# Fitting a nanobody to a staphylococcal sporulation control protein

An aspartate offers its negative charge from a target loop, just past a run of small residues: an alanine and two serines. Elsewhere in the site, a valine and a leucine provide nonpolar surface among charged side chains. The target is the sporulation control protein of Staphylococcus, possibly a single domain of it, and the binder is a 115-residue nanobody.

Target sequence: MFEKLLSSFGVSNLKVDTKVKGDKLYISDELIGTVYIKGGATEEVIDKIELTLIERIENTDPTSDFQTLENEIDRFEIKELIKVGEKENYQQSFTFKVNTIDLKHRPKKLILKTHVYLASSIDNYDEDEIKVIYR

Starting nanobody: QVQLQESGGGLVQPGGSLRLSCAASGSSISLYIVGWYRQPPGKQREWVATITTDGSTIYADSVKGRFAISRDNAKNTVYLQMNDLKPEDTAVYYCNAKRGPDLSWGQGTQVTVSS

Backbone model:
Amino acid sequence: MFEKLLSSFGVSNLKVDTKVKGDKLYISDELIGTVYIKGGATEEVIDKIELTLIERIENTDPTSDFQTLENEIDRFEIKELIKVGEKENYQQSFTFKVNTIDLKHRPKKLILKTHVYLASSIDNYDEDEIKVIYR
Amino acid sequence: QVQLQESGGGLVQPGGSLRLSCAASGSSISLYIVGWYRQPPGKQREWVATITTDGSTIYADSVKGRFAISRDNAKNTVYLQMNDLKPEDTAVYYCNAKRGPDLSWGQGTQVTVSS
Repeated sequence: MFEKLLSSFGVSNLKVDTKVKGDKLYISDELIGTVYIKGGATEEVIDKIELTLIERIENTDPTSDFQTLENEIDRFEIKELIKVGEKENYQQSFTFKVNTIDLKHRPKKLILKTHVYLASSIDNYDEDEIKVIYR
Repeated sequence: QVQLQESGGGLVQPGGSLRLSCAASGSSISLYIVGWYRQPPGKQREWVATITTDGSTIYADSVKGRFAISRDNAKNTVYLQMNDLKPEDTAVYYCNAKRGPDLSWGQGTQVTVSS
């Protein structure tokens, strides 16, 4: 009941979980994985799925108002209209070829942000740590 | 901040046709992904059709082949052409428009399919 009421107000109960094979990015390699989507209380339409690889830099200056800074490394889009039924399990595989020009300073880990664009509800997000392997 | 107003509903016999309009004001409808939804009596609102900003369309299985969504940017309006109507199509029909975090709904228009 409560979840269905929230859907009427544009709040989605759709869930997103992205898994990357090995949780690692090797230089000159690809991120291979799957976006797992579980439908919510009603049928919904996904407009696109966007994967963004970012570097999150901690601000260790105790006098600063900013705790973290984010720098985008690369972005991958899956532009496809996808119907997801009520409580349906849906999988979308991806191969994200990462442009490594912005990795020259050799960060040790990155964050993969998943953004699921919903046609009629507030969008859904997921984040995953990715270890970067050089050599 | 787009405002939406549906129109074109009414009473129709089975097998008949109606065209619903979703007229937008306050912003250009071309900037939005637009959908039609319907709420049958005593049931949850369900998705019917969607048109994207680049004009791609997708339909619920129950209406595919009978309904067509389209957009007229000059009139700032999205349409739902409903053909071969059936009693189970009886519902209040709503349109919505979404652009990033902005989501707007119309007030709805009643469609009744009855002999």

Every structure and every effect on binding described here comes from computation, not experiment. Residues are numbered sequentially along each chain, not by an antibody scheme. Each candidate makes one replacement in the template, the best design so far.

## 1. K98N

The binder's Lys98, in CDR3, forms a salt bridge with target Asp123, hydrogen-bonds to the backbone of Leu118 and Ser121, and lies against Leu118 through Ser121. Is predicted binding lower or higher after K98N?

Result: Much lower, and the model finds no reliable placement for the nanobody. Asparagine is short and uncharged, so it probably cannot reach the loop backbone or pair with Asp123 as lysine does.

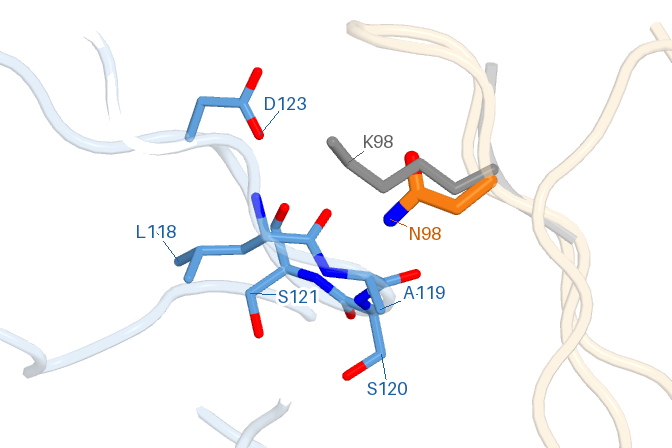
K98N laid onto the template's pose, with the old side chain gray, the new one orange, and target Leu118 through Ser121 and Asp123 blue. Each close-up shows one of several predicted models, with close polar atoms joined by dashes; the description keeps to bonds found in a majority of the models.

## 2. S56A

Ser56, in the binder's CDR2, only grazes target Leu81. Is the S56A candidate expected to hold onto the target as well as before?

Result: Yes, and even better, so it becomes the template. Ala56 also meets Leu81 only lightly. A methyl group may suit this nonpolar neighbour better than a hydroxyl, though the contacts show no clear change.

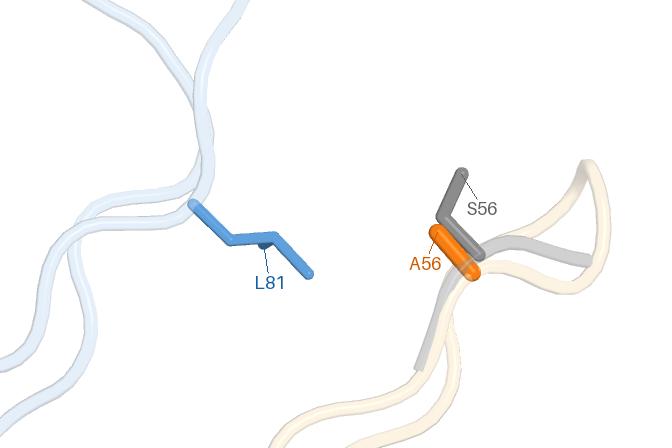
S56A with target Leu81.

## 3. I33L

The binder's Ile33, in CDR1, rests against target Asp47 and Ala119. Would you classify I33L as enhancing, reducing or neutral for predicted affinity?

Result: Neutral, and the template keeps Ile33. Leu33 touches the same two residues. Elsewhere, binder Asn96 gains a hydrogen bond to the backbone of target Ala119, and binder Trp105 settles against target Ser120. Meanwhile, binder Tyr37 loses its hydrogen bond to Ser120, and binder Lys98 its packing against target Leu118. These shifts may cancel out.

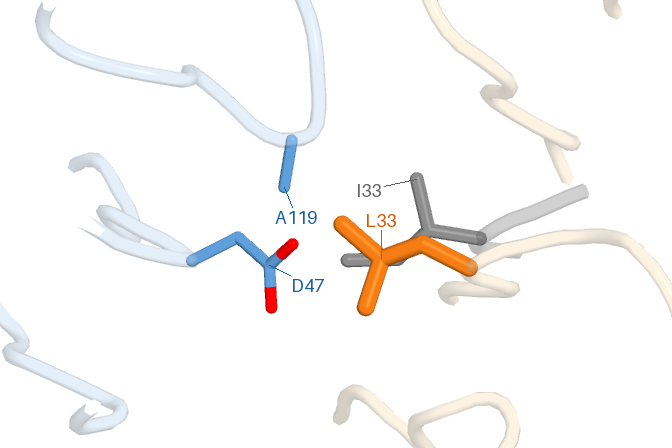
I33L with target Asp47 and Ala119.

## 4. T50M

Thr50, in the binder's CDR2, brushes target Val45 and Ala119. Does modelled binding fall or rise with T50M?

Result: It falls sharply, leaving no trustworthy bound arrangement. A light contact need not mean spare room, and the longer methionine may crowd the interface.

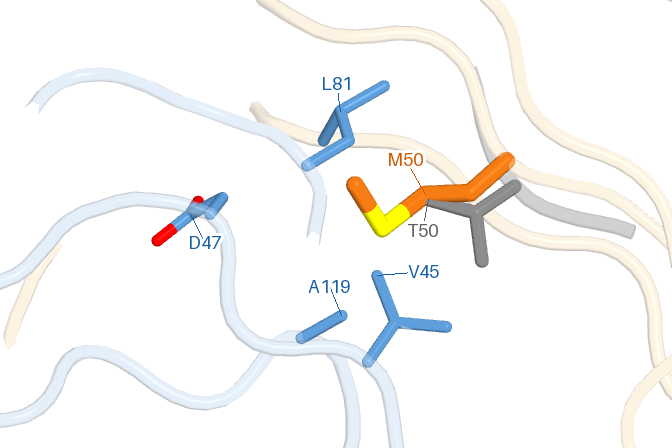
T50M with target Val45, Asp47, Leu81 and Ala119.

## 5. T52V

The binder's Thr52, in CDR2, sits against target Leu81. Does the T52V candidate keep its predicted hold on the target?

Result: No, it holds on far less well, and its position becomes uncertain. Valine nearly matches threonine in shape but has a methyl in place of the hydroxyl, which suggests that the hydroxyl matters.

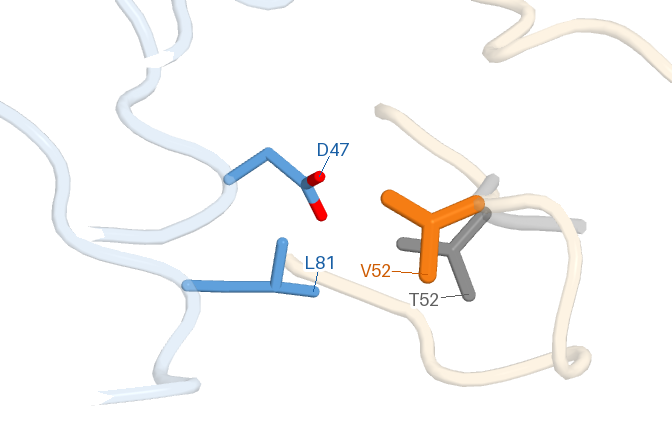
T52V with target Asp47 and Leu81.

## 6. I58R

Ile58, in the binder's CDR2, nestles against target Val45, Leu81 and Lys83. Is I58R computed to be affinity-enhancing, affinity-reducing or neutral?

Result: Strongly affinity-reducing, with no dependable complex to inspect. Isoleucine probably fits closely against two nonpolar side chains and the hydrocarbon stem of a lysine, a fit that long, charged arginine is unlikely to reproduce.

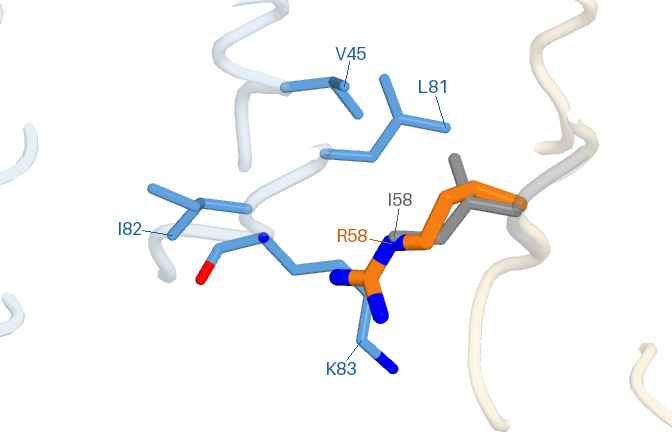
I58R laid onto the template's pose, beside target Val45, Leu81, Ile82 and Lys83.

## 7. I58V

Valine removes one carbon from binder Ile58, the partner of target Val45, Leu81 and Lys83. Is predicted binding lower or higher after I58V?

Result: Far lower, and the model cannot place the binder with confidence. Being nonpolar is apparently not enough here, and the patch may need isoleucine's full reach.

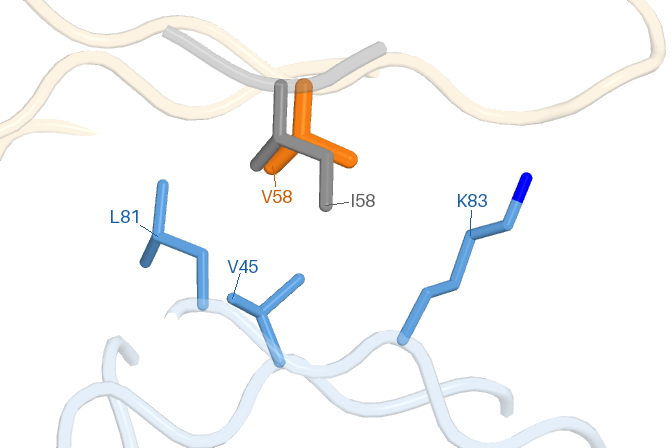
I58V with target Val45, Leu81 and Lys83.

## 8. T53S

The binder's Thr53, in CDR2, has no lasting contact with the target. Should the T53S candidate hold on as well as before in the model?

Result: Yes, and even better, so T53S joins S56A in the template. Ser53 has no consistent target partner either, and the contacts do not explain the gain.

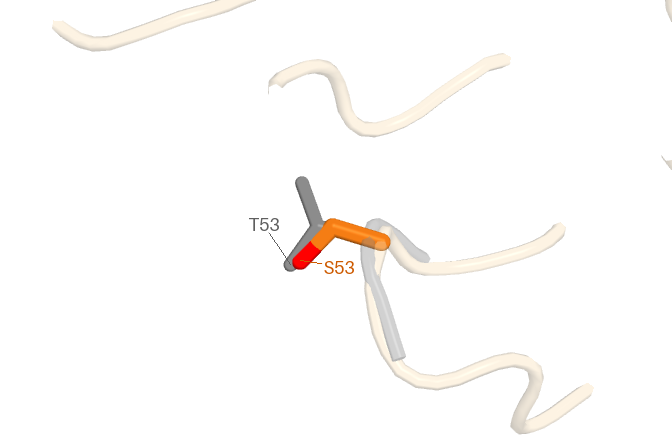
T53S, with no target residue near enough to draw.

## 9. I33K

Binder Ile33 lies against target Asp47 and Ala119, and lysine brings a positive charge to that position. Is I33K enhancing, reducing or neutral for predicted affinity?

Result: Reducing, by a large margin, with no convincing bound pose. Since leucine is tolerated, the position probably needs nonpolar packing. A nearby aspartate does not guarantee a useful salt bridge.

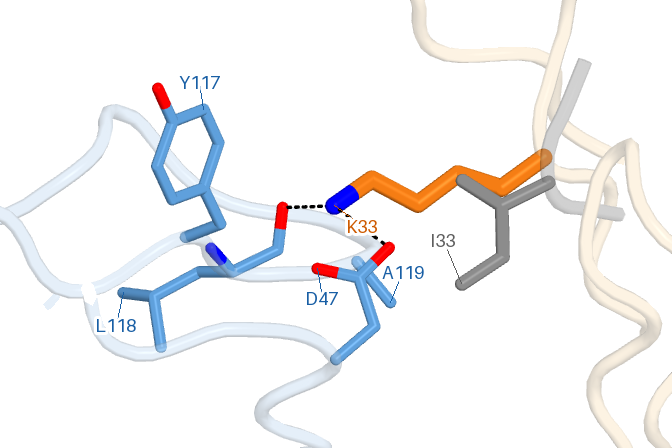
I33K with target Asp47, Tyr117, Leu118 and Ala119.

## 10. I58E

Glutamate puts a negative charge where binder Ile58 meets target Val45, Leu81 and Lys83. Is computed binding weaker or stronger after I58E?

Result: Much weaker, and no reliable arrangement emerges. Any attraction to Lys83 seems unable to repay the cost of losing isoleucine's fit against Val45 and Leu81.

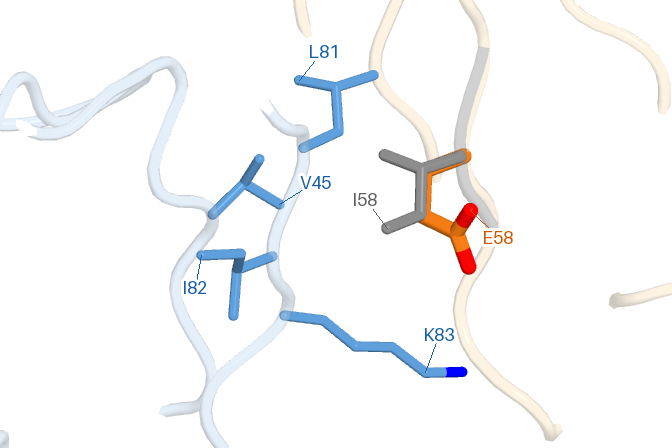
I58E laid onto the template's pose, beside target Val45, Leu81, Ile82 and Lys83.

## 11. I58K

Lysine offers a flexible chain with a positive tip in place of binder Ile58, again beside target Val45, Leu81 and Lys83. Is the I58K candidate predicted to hold on as well as the template?

Result: No, far less well, and its placement is doubtful. With both charges and the smaller valine faring badly, the position appears to depend on shape as well as nonpolar character.

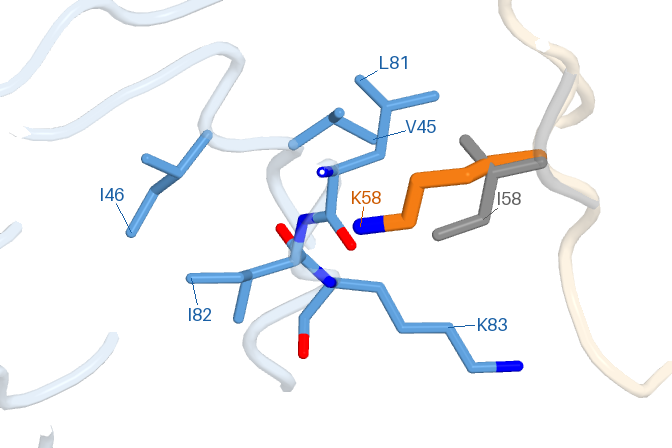
I58K laid onto the template's pose, beside target Val45, Ile46, Leu81, Ile82 and Lys83.

## 12. T57S

Thr57, in the binder's CDR2, makes only glancing contact with target Leu81. How would you class T57S for modelled affinity: enhancing, reducing or neutral?

Result: Neutral, so the template retains Thr57. Ser57 skims Leu81 in the same way, suggesting that threonine's methyl adds little here.

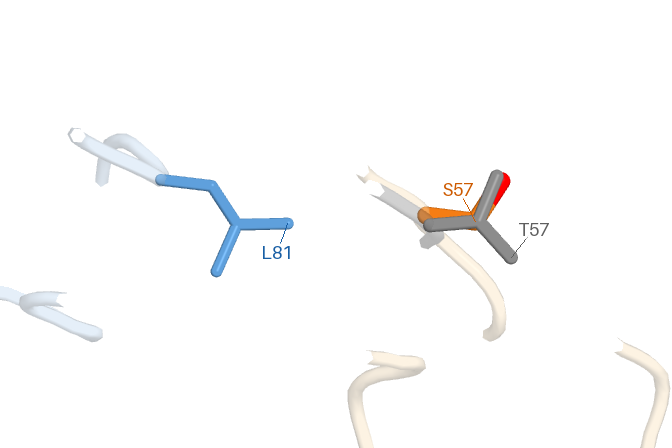
T57S with target Leu81.

## 13. Y59L

The binder's Tyr59, in CDR2, uses its backbone to hydrogen-bond to target Lys83. Is expected binding lower or higher after Y59L?

Result: Lower, and Tyr59 stays. Leu59 loses the hydrogen bond and scarcely reaches Lys83. Leucine has the same backbone atoms, so the tyrosine ring may help indirectly by holding them in position.

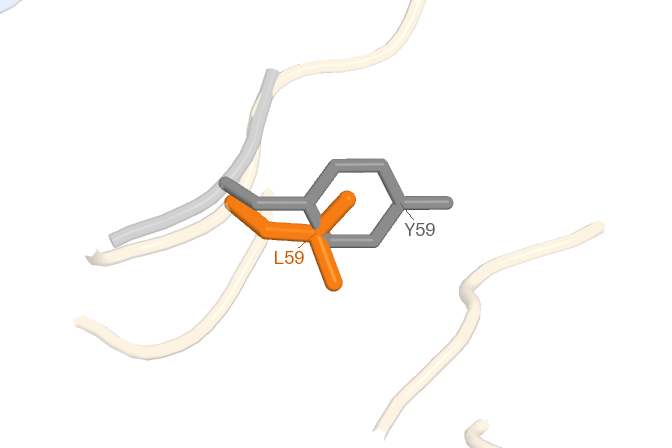
Y59L, with no target residue near enough to draw.

## 14. K98G

In the template, binder Lys98 pairs with target Asp123, hydrogen-bonds to the backbone of Leu118 and Ser121, and leans on Leu118 and Ala119. Does the K98G candidate retain its predicted grip?

Result: No, it holds on much less well, and the model offers no confident complex. Glycine has no side chain to make lysine's contacts. As with asparagine, the loss of reach and charge is the likely cause.

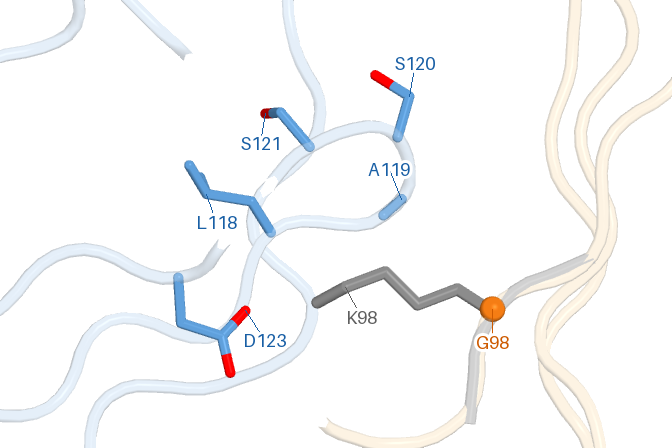
K98G laid onto the template's pose, beside target Leu118 through Ser121 and Asp123.

## 15. T52S

Binder Thr52 rests on target Leu81, and serine keeps its hydroxyl while dropping its methyl. Is T52S predicted to be affinity-enhancing, affinity-reducing or neutral?

Result: Affinity-enhancing, and it becomes the template. Ser52 still lies against Leu81, although binder Tyr37 loses its hydrogen bond to target Ser120. Taken with T52V, this suggests a preference for a small side chain bearing a hydroxyl, but the contacts alone do not account for the gain.

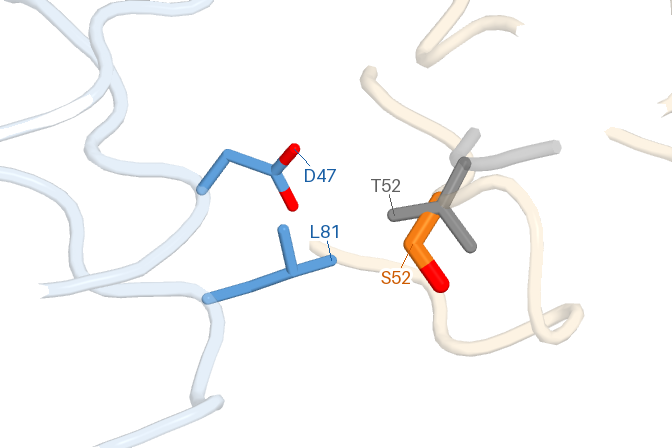
T52S with target Asp47 and Leu81.

## What this target wants

The best design carries S56A, T53S and T52S, all in CDR2. Its predicted binding is far better than that of the starting nanobody, and its interface is modelled with moderate confidence.

Final nanobody: QVQLQESGGGLVQPGGSLRLSCAASGSSISLYIVGWYRQPPGKQREWVATISSDGATIYADSVKGRFAISRDNAKNTVYLQMNDLKPEDTAVYYCNAKRGPDLSWGQGTQVTVSS

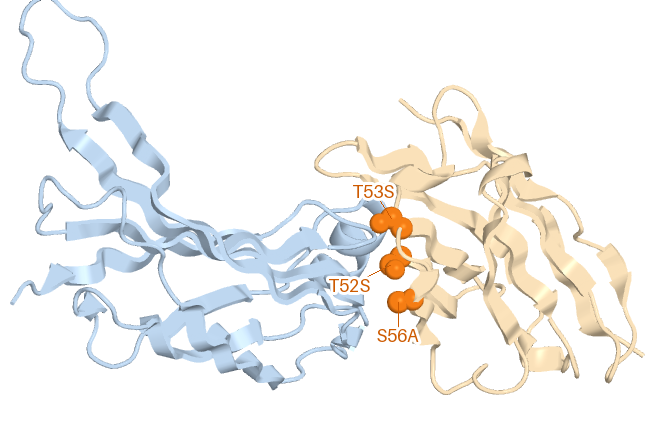
The final complex, with the target pale blue, the binder pale orange, and the side chains changed by T52S, T53S and S56A as orange spheres.

The predictions favor two anchors on the binder. One is the long, positive Lys98, which reaches target Asp123 and the neighbouring loop backbone. The other is Ile58, fitted against target Val45, Leu81 and Lys83. Around them, the model prefers nonpolar isoleucine or leucine at position 33 and compact residues in CDR2: Thr50 against target Val45, Ser52 and Ala56 against target Leu81, and Ser53 without a steady partner.

Other contacts complete the final interface, though no replacement tests them. Binder Asp54 and Asp61 form salt bridges with target Lys79 and Lys83, respectively, and binder Trp47 covers target Glu43, Val45 and Lys83. Binder Tyr37, Leu103 and Trp105 gather around target Ser120, while binder Arg45 and Asn96 hydrogen-bond to the target backbone at Ser8 and Ala119.

In the binder, the predictions argue against shortening and neutralising Lys98, trimming or charging Ile58, and placing lysine at 33, methionine at 50, valine at 52 or leucine at 59. They favor keeping both anchors and making selected CDR2 side chains slightly smaller.